This is about GH17692, a protein from Drosophila grimshawi, and a nanobody raised against it on the computer.

Target, GH17692 (possibly one domain of it): MADQYEVLESLALQESVETEILDKCRQSPNGATNMAELLADKRSHIAMPGIYLMAAMNLCSQGKVRVQQKGQHLTEDASTADNLIITLLN

Starting nanobody, numbered straight along the chain: QVQLVESGGGLVQAGGSLRLSCAASGYTSSIRYMGWFRQAPGKEREGVAAMDSGGSYPLYADSVKGRFTISRDKGKNTVYLQMDSLKPEDTATYYCAALVSVRGNDLEAQWGQGTQVTVSS

The two are predicted to dock like this:
Amino acid sequence: MADQYEVLESLALQESVETEILDKCRQSPNGATNMAELLADKRSHIAMPGIYLMAAMNLCSQGKVRVQQKGQHLTEDASTADNLIITLLN
Amino acid sequence: QVQLVESGGGLVQAGGSLRLSCAASGYTSSIRYMGWFRQAPGKEREGVAAMDSGGSYPLYADSVKGRFTISRDKGKNTVYLQMDSLKPEDTATYYCAALVSVRGNDLEAQWGQGTQVTVSS
């Protein structure tokens, strides 16, 4: 399993994750998904949460999604990415 | 408003090292996540490393894991990317990025202007 991820170039993996995020949003009745849902059925690779966070950041900068962090304070008590809500724009 | 300014890029031989810095200014208390991205000519921008505003969860793309280290200065709004064992494939413009809170629960991406890293063989 790790060898398959090592064979894929970083950019190809990021594009695949961006497509997955958009598809999950489109399948949802409210056009939204969240990081916890996106990661729930992944075989854990230590890099997968970071790849999803970076993909969400890129999609946000392109104007394709809105990203929200529910209940987040500026303190360290809610510092994980799992609270991120990603909503399809357009 | 948050402004991000990168520094530390340059020309380096393969196997060498560089340290990039990204200084944030403005309403920096709004920063939730910071990260580094890179874009080589003719390619899409790709994520390299990211961490939360508290510095607790450094994350890396597989292509740089073990060679690059993201860190931040506690109490300062500066994030670093230590790049070791550089390869020609690492040649790109490197951008600092942040997700910042803007209104309600909304986050918005902010980007620096980029710094060039060129790795010669």
């Amino acid at each position: 399993m790790a060898d398959q991820y090592e064979v894929l170039e970083s950019l190809a993996l990021q594009e695949s994750v961006e497509t997955e995020i958009l598809d999950k949003c489109r399948q949802s009745p409210n056009g939204a998904t969240n990081m916890a849902e996106l990661l729930a059925d992944k075989r854990s690779h230590i890099a997968m949460p970071g790849i999803y966070l970076m993909a969400a950041m890129n999609l946000c900068s392109q104007g394709k999604v809105r990203v929200q962090q529910k209940g987040q304070h500026l303190t360290e008590d809610a510092s994980t990415a799992d609270n991120l809500i990603i909503t399809l724009l357009n | 408003q948050v402004q991000l300014v990168e520094s530390g890029g340059g020309l380096v031989q393969a196997g060498g090292s560089l340290r990039l810095s990204c200084a944030a200014s403005g309403y920096t208390s709004s920063i939730r996540y910071m990260g580094w991205f890179r874009q080589a000519p003719g390619k899409e921008r790709e994520g390299v490393a990211a961490m939360d505003s508290g510095g607790s969860y450094p994350l890396y793309a597989d292509s740089v894991k073990g060679r690059f280290t993201i860190s931040r200065d506690k109490g300062k709004n500066t994030v670093y990317l230590q790049m070791d064992s550089l390869k020609p494939e690492d040649t790109a413009t490197y951008y600092c990025a942040a997700l910042v809170s803007v209104r309600g629960n909304d986050l918005e991406a902010q980007w620096g202007q980029g710094t060039q890293v060129t790795v010669s063989s």

All the structures and all the verdicts on binding below were computed; none of them was measured.

The first candidate carried two substitutions, Y33->F in CDR1 and L99->G in CDR3. In the starting design, Y33 lay against the target's L53 and L84 and its side chain hydrogen-bonded to the backbone of T80, while L99 packed on the target's M57. The pair was predicted to impair binding severely. The model could not settle on a placement for this version, so there are no new contacts to read. Both changes removed something useful on paper, a hydroxyl at 33 and a greasy side chain at 99, but the two effects can't be separated here. The template stayed as it was.

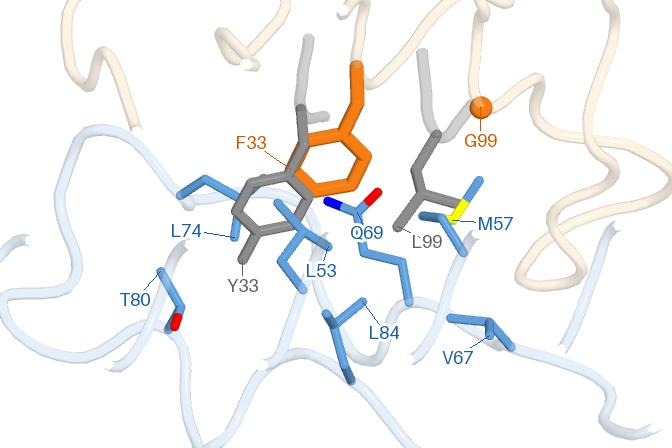
Close-up of Y33->F and L99->G near the target's L53, M57, V67, Q69, L74, T80 and L84, with the old side chains gray, the new ones orange and the target's residues blue. These views use one predicted model apiece and draw its polar contacts as dashes; the discussion ignores those that don't recur across predictions.

Next came L59->F in CDR2, on its own. L59 packed on the target's P49 and G50. The substitution was predicted to improve binding, and it was carried forward. F59 kept both of those contacts and added the target's L53, probably because the larger aromatic ring covers more nonpolar surface. Elsewhere, the binder's K87 now formed a salt bridge with the target's D3, and S63 packed on E6.

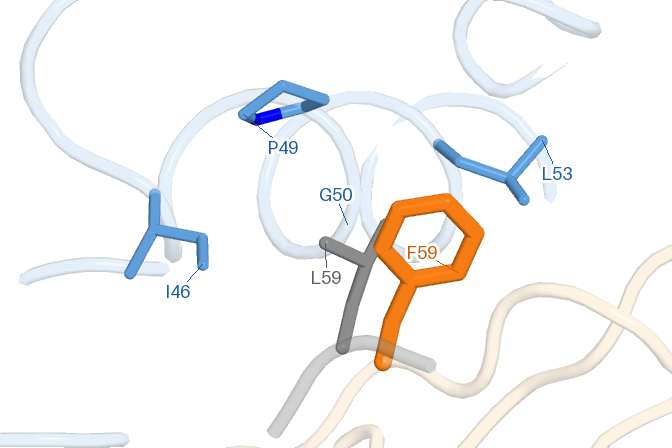
Close-up of L59->F beside the target's I46, P49, G50 and L53.

On that new template, a candidate combined Y33->L, Y57->K and L107->H. Y33 was now packing on the target's L53, A81 and L84, with hydrogen bonds to Q69 and to the backbone of T80. Y57 only grazed A78. L107, in CDR3, packed on V67 and Q69 and paired backbone to backbone with V67. Together the three were predicted to be very harmful, and again the model found no trustworthy placement. Swapping leucine for the more polar histidine at 107 may have hurt the nonpolar packing, but the blame can't be divided among the three. The template was kept.

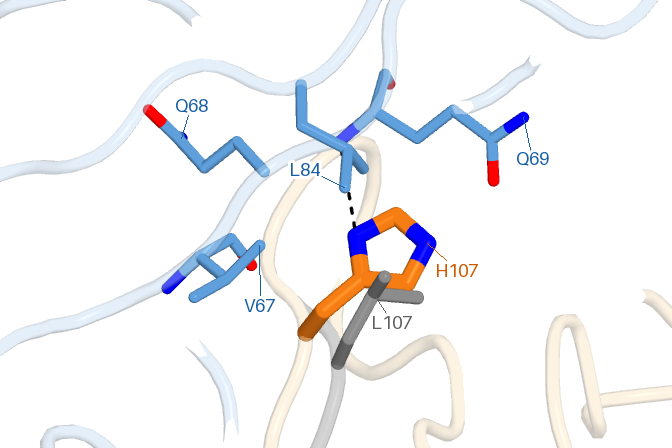
Close-up of L107->H near the target's V67, Q68, Q69 and L84.

Two CDR3 substitutions followed, S101->Q and N105->S. S101 had no lasting contact with the target, whereas N105 packed on the target's Q69 and shared a backbone-to-backbone hydrogen bond with it. This candidate was predicted to be harmless, roughly level with the template, so neither change was adopted. S105 kept the backbone pairing with Q69, which may be why little was lost, and it gained a hydrogen bond to Q68 and packing on K70. Q101 still reached nothing steadily.

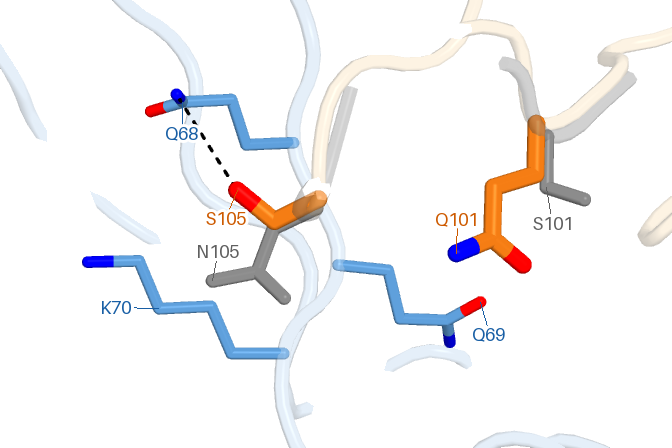
Close-up of N105->S and S101->Q near the target's Q68, Q69 and K70.

A97->K was then tried alone. A97 sits at the start of CDR3 and merely brushed the target's M57. The substitution was predicted to impair binding, and the template did not change. That is surprising from the new contacts alone: K97 hydrogen-bonded to the target's N58 and S61 and packed on S61. Other contacts disappeared, though, including F59 on L53, L107 on Q69 and the backbone hydrogen bond from R45 to Q14. The gain at 97 may have been paid for elsewhere.

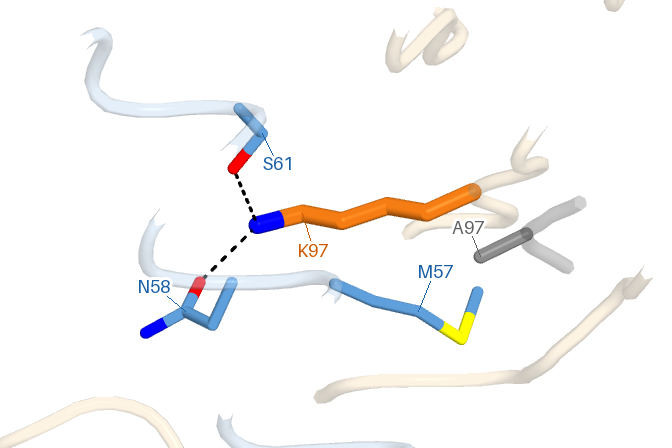
Close-up of A97->K near the target's M57, N58 and S61.

Another triple candidate joined Y33->W, F59->W and N105->G. Y33 had the contacts described above, F59 packed on the target's P49, G50 and L53, and N105 packed on and paired with Q69. The set was predicted to impair binding, so the template stood. W33 still packed on L53 and T80 but had lost both hydrogen bonds, as expected without tyrosine's hydroxyl. W59 moved to G50, I51 and M54, and G105 kept only its backbone pairing. Which of the three mattered most is unknown.

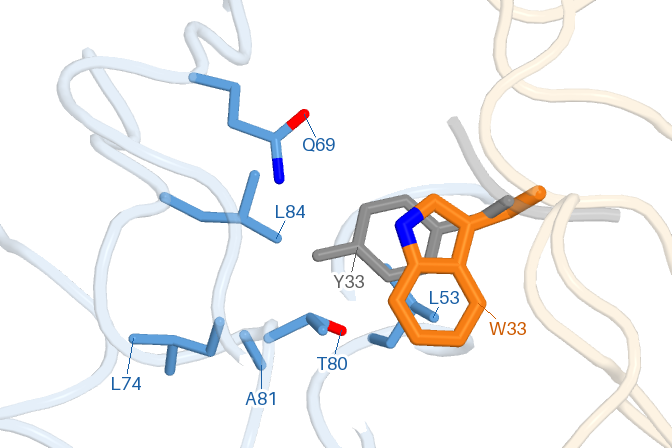
Close-up of Y33->W near the target's L53, Q69, L74, T80, A81 and L84.

The next candidate brought together S53->G in CDR2 and A97->K and D106->V in CDR3. S53 had no steady partner, A97 barely met M57, and D106 hydrogen-bonded to the target's Q68. This combination was predicted to be helpful, and all three substitutions entered the template. G53 formed a backbone-to-backbone hydrogen bond with S79, K97 again bonded to N58 and S61, and V106 packed on R66 and Q68. K97 had been predicted to hurt when alone, so its company probably mattered, but no single change can claim the gain from this result.

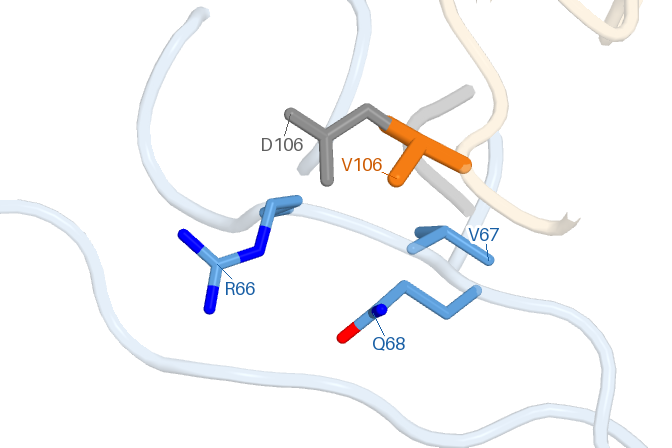
Close-up of D106->V near the target's R66, V67 and Q68.

From there, D52->L and Y57->F in CDR2 were combined with V106->T. D52 just touched the target's S79, Y57 had no steady contact, and V106 packed on R66 and Q68. The trio was predicted to impair binding and was dropped. L52 did pack on the target's L53, and T106 kept R66 while hydrogen-bonding to Q68. What went missing was Y33's packing on S79 and T80. The contacts don't say which substitution caused that.

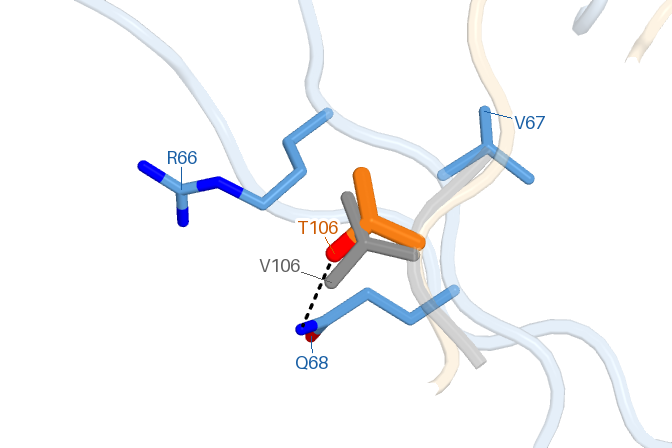
Close-up of V106->T near the target's R66, V67 and Q68.

L99->R was tested by itself. L99 was packing on the target's M57 and C60. This one was predicted to be severely harmful, with no placement the model could trust, and the template was retained. A long, positively charged side chain is a poor replacement for leucine against such a nonpolar patch, which is the likely reason.

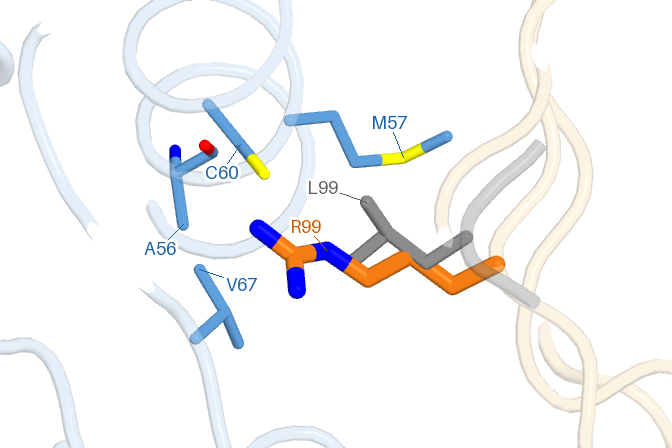
Close-up of L99->R, laid onto the earlier design's pose, near the target's A56, M57, C60 and V67.

Then G53->P, also alone. G53 was paired backbone to backbone with the target's S79. Binding was predicted to suffer badly, so glycine stayed. P53 had no steady contact, and the pairing with S79 was gone. Y33 picked up a hydrogen bond to Q69 but no longer packed on S79 or T80. Proline's ring restricts the backbone, which probably doesn't suit a position that works through its backbone.

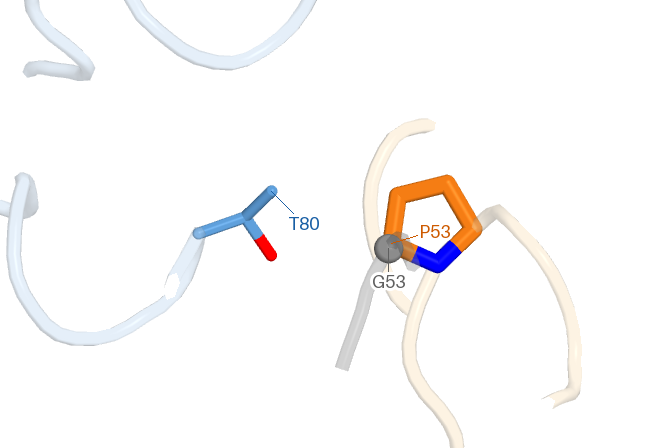
Close-up of G53->P near the target's T80, with the old binder laid onto the new pose.

A further triple put Y33->N, Y57->L and F59->L together. Y33 was packing on the target's L53, S79, T80 and L84 and bonding to the backbone of T80; Y57 had no steady contact; F59 packed on G50. The candidate was predicted to be very harmful, and the model offered no dependable pose. Losing two aromatic side chains at once is a plausible cause, though the three changes weren't tested apart. The template was unchanged.

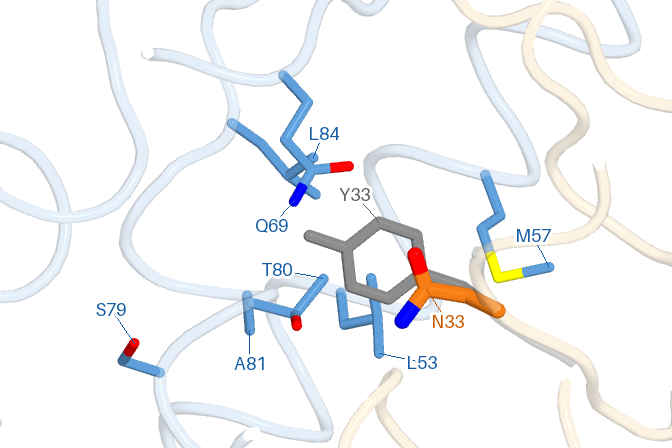
Close-up of Y33->N near the target's L53, M57, Q69, S79, T80, A81 and L84.

R32->G in CDR1 was paired with G53->W. R32 hydrogen-bonded to the target's Q69 and packed on Q69 and T75, and G53 held its backbone bond with S79. Together they were predicted to impair binding greatly, and neither was kept. G32 hardly met Q69, W53 only skimmed T75 and S79, and the whole binder shifted on the target. Y33 lost T80 and S79 in the process. A bulky side chain at 53 may have pushed the loop away, but removing R32 could have contributed too.

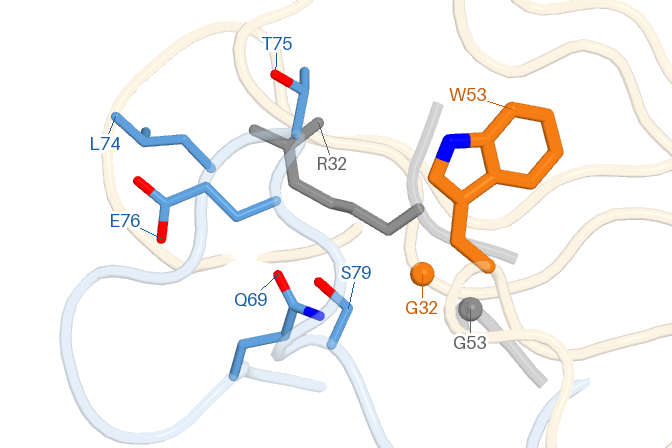
Close-up of R32->G and G53->W near the target's Q69, L74, T75, E76 and S79.

Two neighboring glycines were changed next: G53->Y and G54->N. G53 made its backbone bond with S79, while G54 lightly touched the target's E76, D77 and S79. The verdict was a large predicted loss of binding, leaving the template in place. Neither new residue made steady contact, and E46's hydrogen bond to S10 and G47's backbone bond to Q14 vanished as well. Added bulk in this tight stretch is the simplest explanation, shared between the two positions.

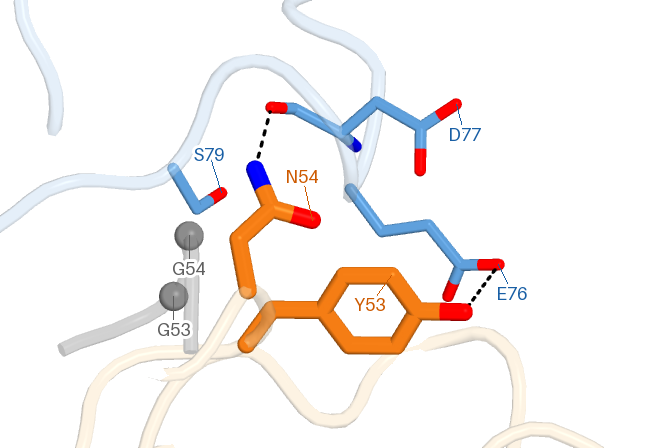
Close-up of G54->N and G53->Y near the target's E76, D77 and S79.

D52->L returned, this time with Y57->V. D52 still barely met S79, and Y57 still had no steady contact. The pair was predicted to improve binding, and both substitutions joined the template. L52 packed on the target's L53 and T80, and Y33 gained a hydrogen bond to Q69. V57 made no steady contact, so the nonpolar packing by L52 is the more visible change, though the two weren't separated.

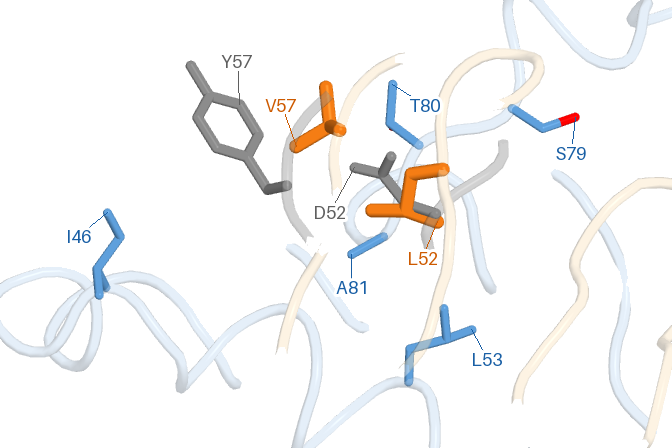
Close-up of D52->L and Y57->V near the target's I46, L53, S79, T80 and A81.

Y33->S and G53->L made up the following candidate. Y33 now packed on L53, Q69, S79, T80 and L84, with hydrogen bonds to Q69 and the backbone of T80; G53 was paired with S79. The two were predicted to be severely harmful, and the template held. S33 barely reached L53 and M57, and L53 of the binder only brushed E76. Serine keeps a hydroxyl but is probably too small to span the gap, and the backbone bond at 53 was lost too.

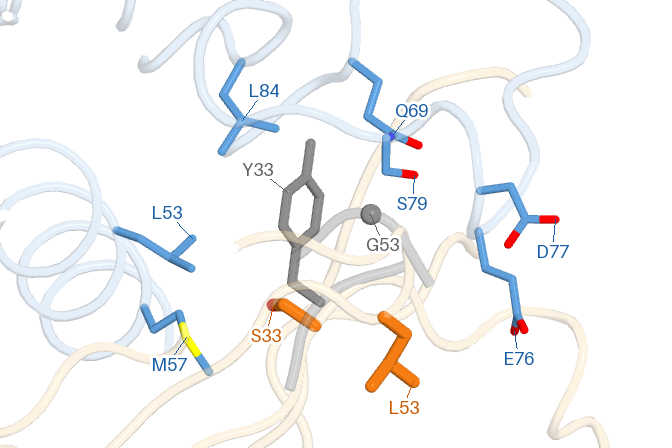
Close-up of Y33->S and G53->L near the target's L53, M57, Q69, E76, D77, S79 and L84.

V106->D was a single substitution restoring the starting residue. V106 packed on the target's R66 and Q68. It was predicted to impair binding, so valine remained. D106 actually formed a salt bridge with R66 and a hydrogen bond to Q68, so its own contacts don't explain the drop. Y33 did lose its packing on Q69, S79 and T80, which may be part of the answer.

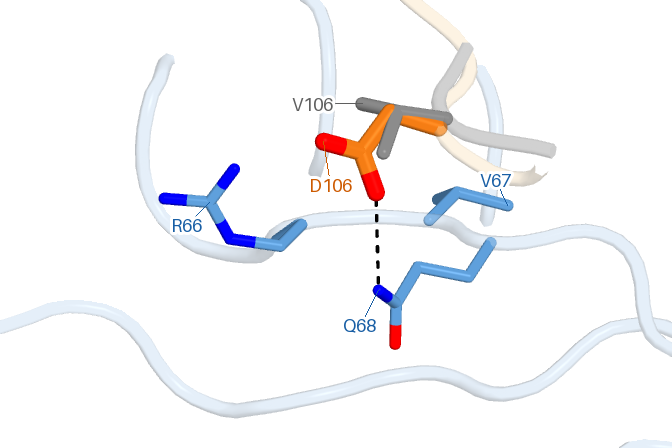
Close-up of V106->D near the target's R66, V67 and Q68.

L52->H and G54->E were then combined. L52 packed on the target's L53 and T80, and G54 shared a backbone-to-backbone hydrogen bond with E76. A large predicted loss followed, and neither was adopted. H52 kept T80 but not L53, and E54 put a negative charge close to the target's own negative E76. That repulsion probably hurt, though the change at 52 can't be excluded.

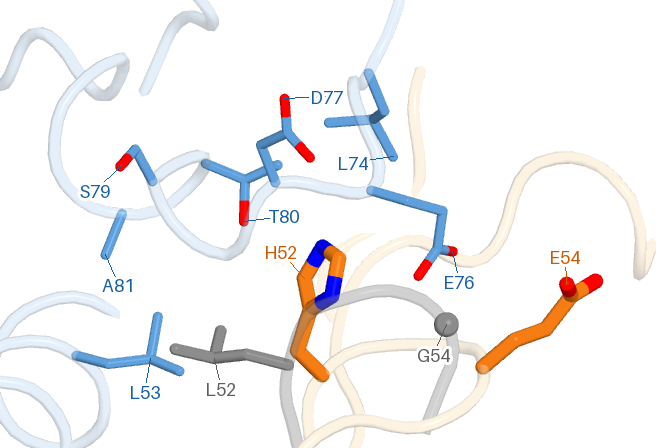
Close-up of L52->H and G54->E near the target's L53, L74, E76, D77, S79, T80 and A81.

Y33->W came back with F59->N. Y33 had its full set of contacts, and F59 packed on the target's A47, P49 and G50. The candidate was predicted to be very harmful, and the template survived. W33 packed on L53, Q69 and L84 without hydrogen bonds, and N59 held only G50. G53's bond to S79 and R72's salt bridge with E76 also went. Lost hydrogen bonding at 33 and lost nonpolar contact at 59 both fit, unseparated.

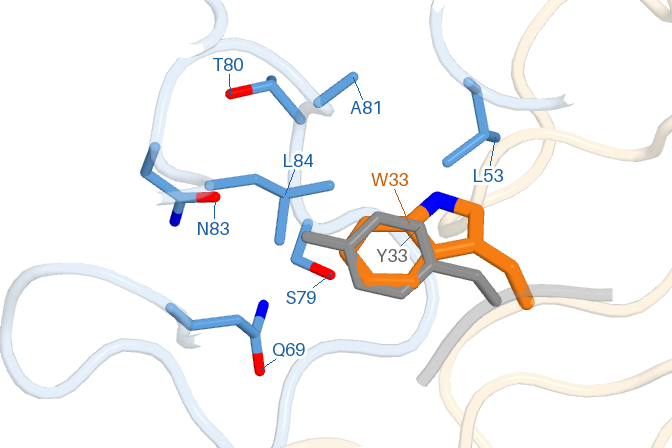
Close-up of Y33->W near the target's L53, Q69, S79, T80, A81, N83 and L84.

Finally, Y33->L was tried alone, against the same full set of Y33 contacts. It was predicted to impair binding severely and was rejected. L33 packed on just L53 and M57, and both hydrogen bonds were gone, along with G53's pairing to S79. Leucine has neither the hydroxyl nor the aromatic ring, which is the likely reason.

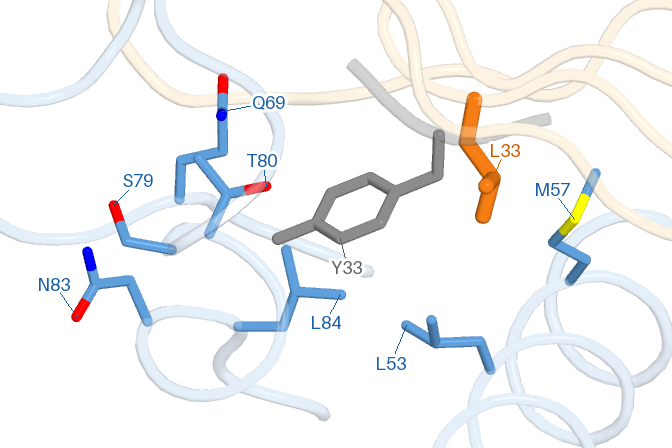
Close-up of Y33->L near the target's L53, M57, Q69, S79, T80, N83 and L84.

The best design overall was therefore the template that gained D52->L and Y57->V, which also carries L59->F, S53->G, A97->K and D106->V. It was predicted to bind far better than the starting nanobody.

Final design: QVQLVESGGGLVQAGGSLRLSCAASGYTSSIRYMGWFRQAPGKEREGVAAMLGGGSVPFYADSVKGRFTISRDKGKNTVYLQMDSLKPEDTATYYCKALVSVRGNVLEAQWGQGTQVTVSS

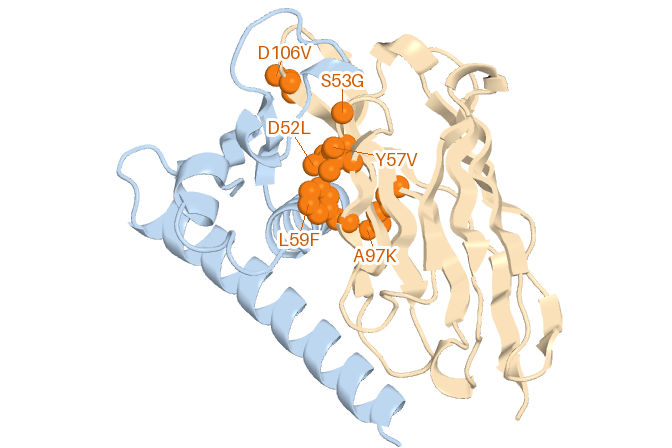
The whole final complex, with the target pale blue, the binder pale orange and the side chains that differ from the start shown as orange spheres.

So what does this target want from a binder? The predictions favor tyrosine at 33, where a ring and a hydroxyl together serve the target's L53, L84, Q69 and T80. Leucine failed there alone, and F, W, N and S all sat in losing combinations. They favor a nonpolar residue at 99 against M57 and C60: arginine was clearly bad, and glycine lost in company. At 59, phenylalanine beat leucine directly over P49 and G50, while W, L and N lost only alongside other changes.

Position 53 is best left as glycine, so its backbone can pair with S79. Proline failed alone, and W, Y and L failed in combinations. Glycine also looks safest at 54, where a negative charge near E76 is worth avoiding. At 52, leucine looks useful against L53 and T80, with some doubt, because it never appeared alone. Valine at 106 beat aspartate in a direct comparison, even though aspartate could pair with R66.

Keep L107 against V67 and Q69, and R32 near Q69 and L74, though each was tested only in a group. N105 seems more tolerant, since serine there was harmless alongside S101->Q. Lysine at 97 depends on its surroundings: harmful alone early on, yet part of a helpful set later.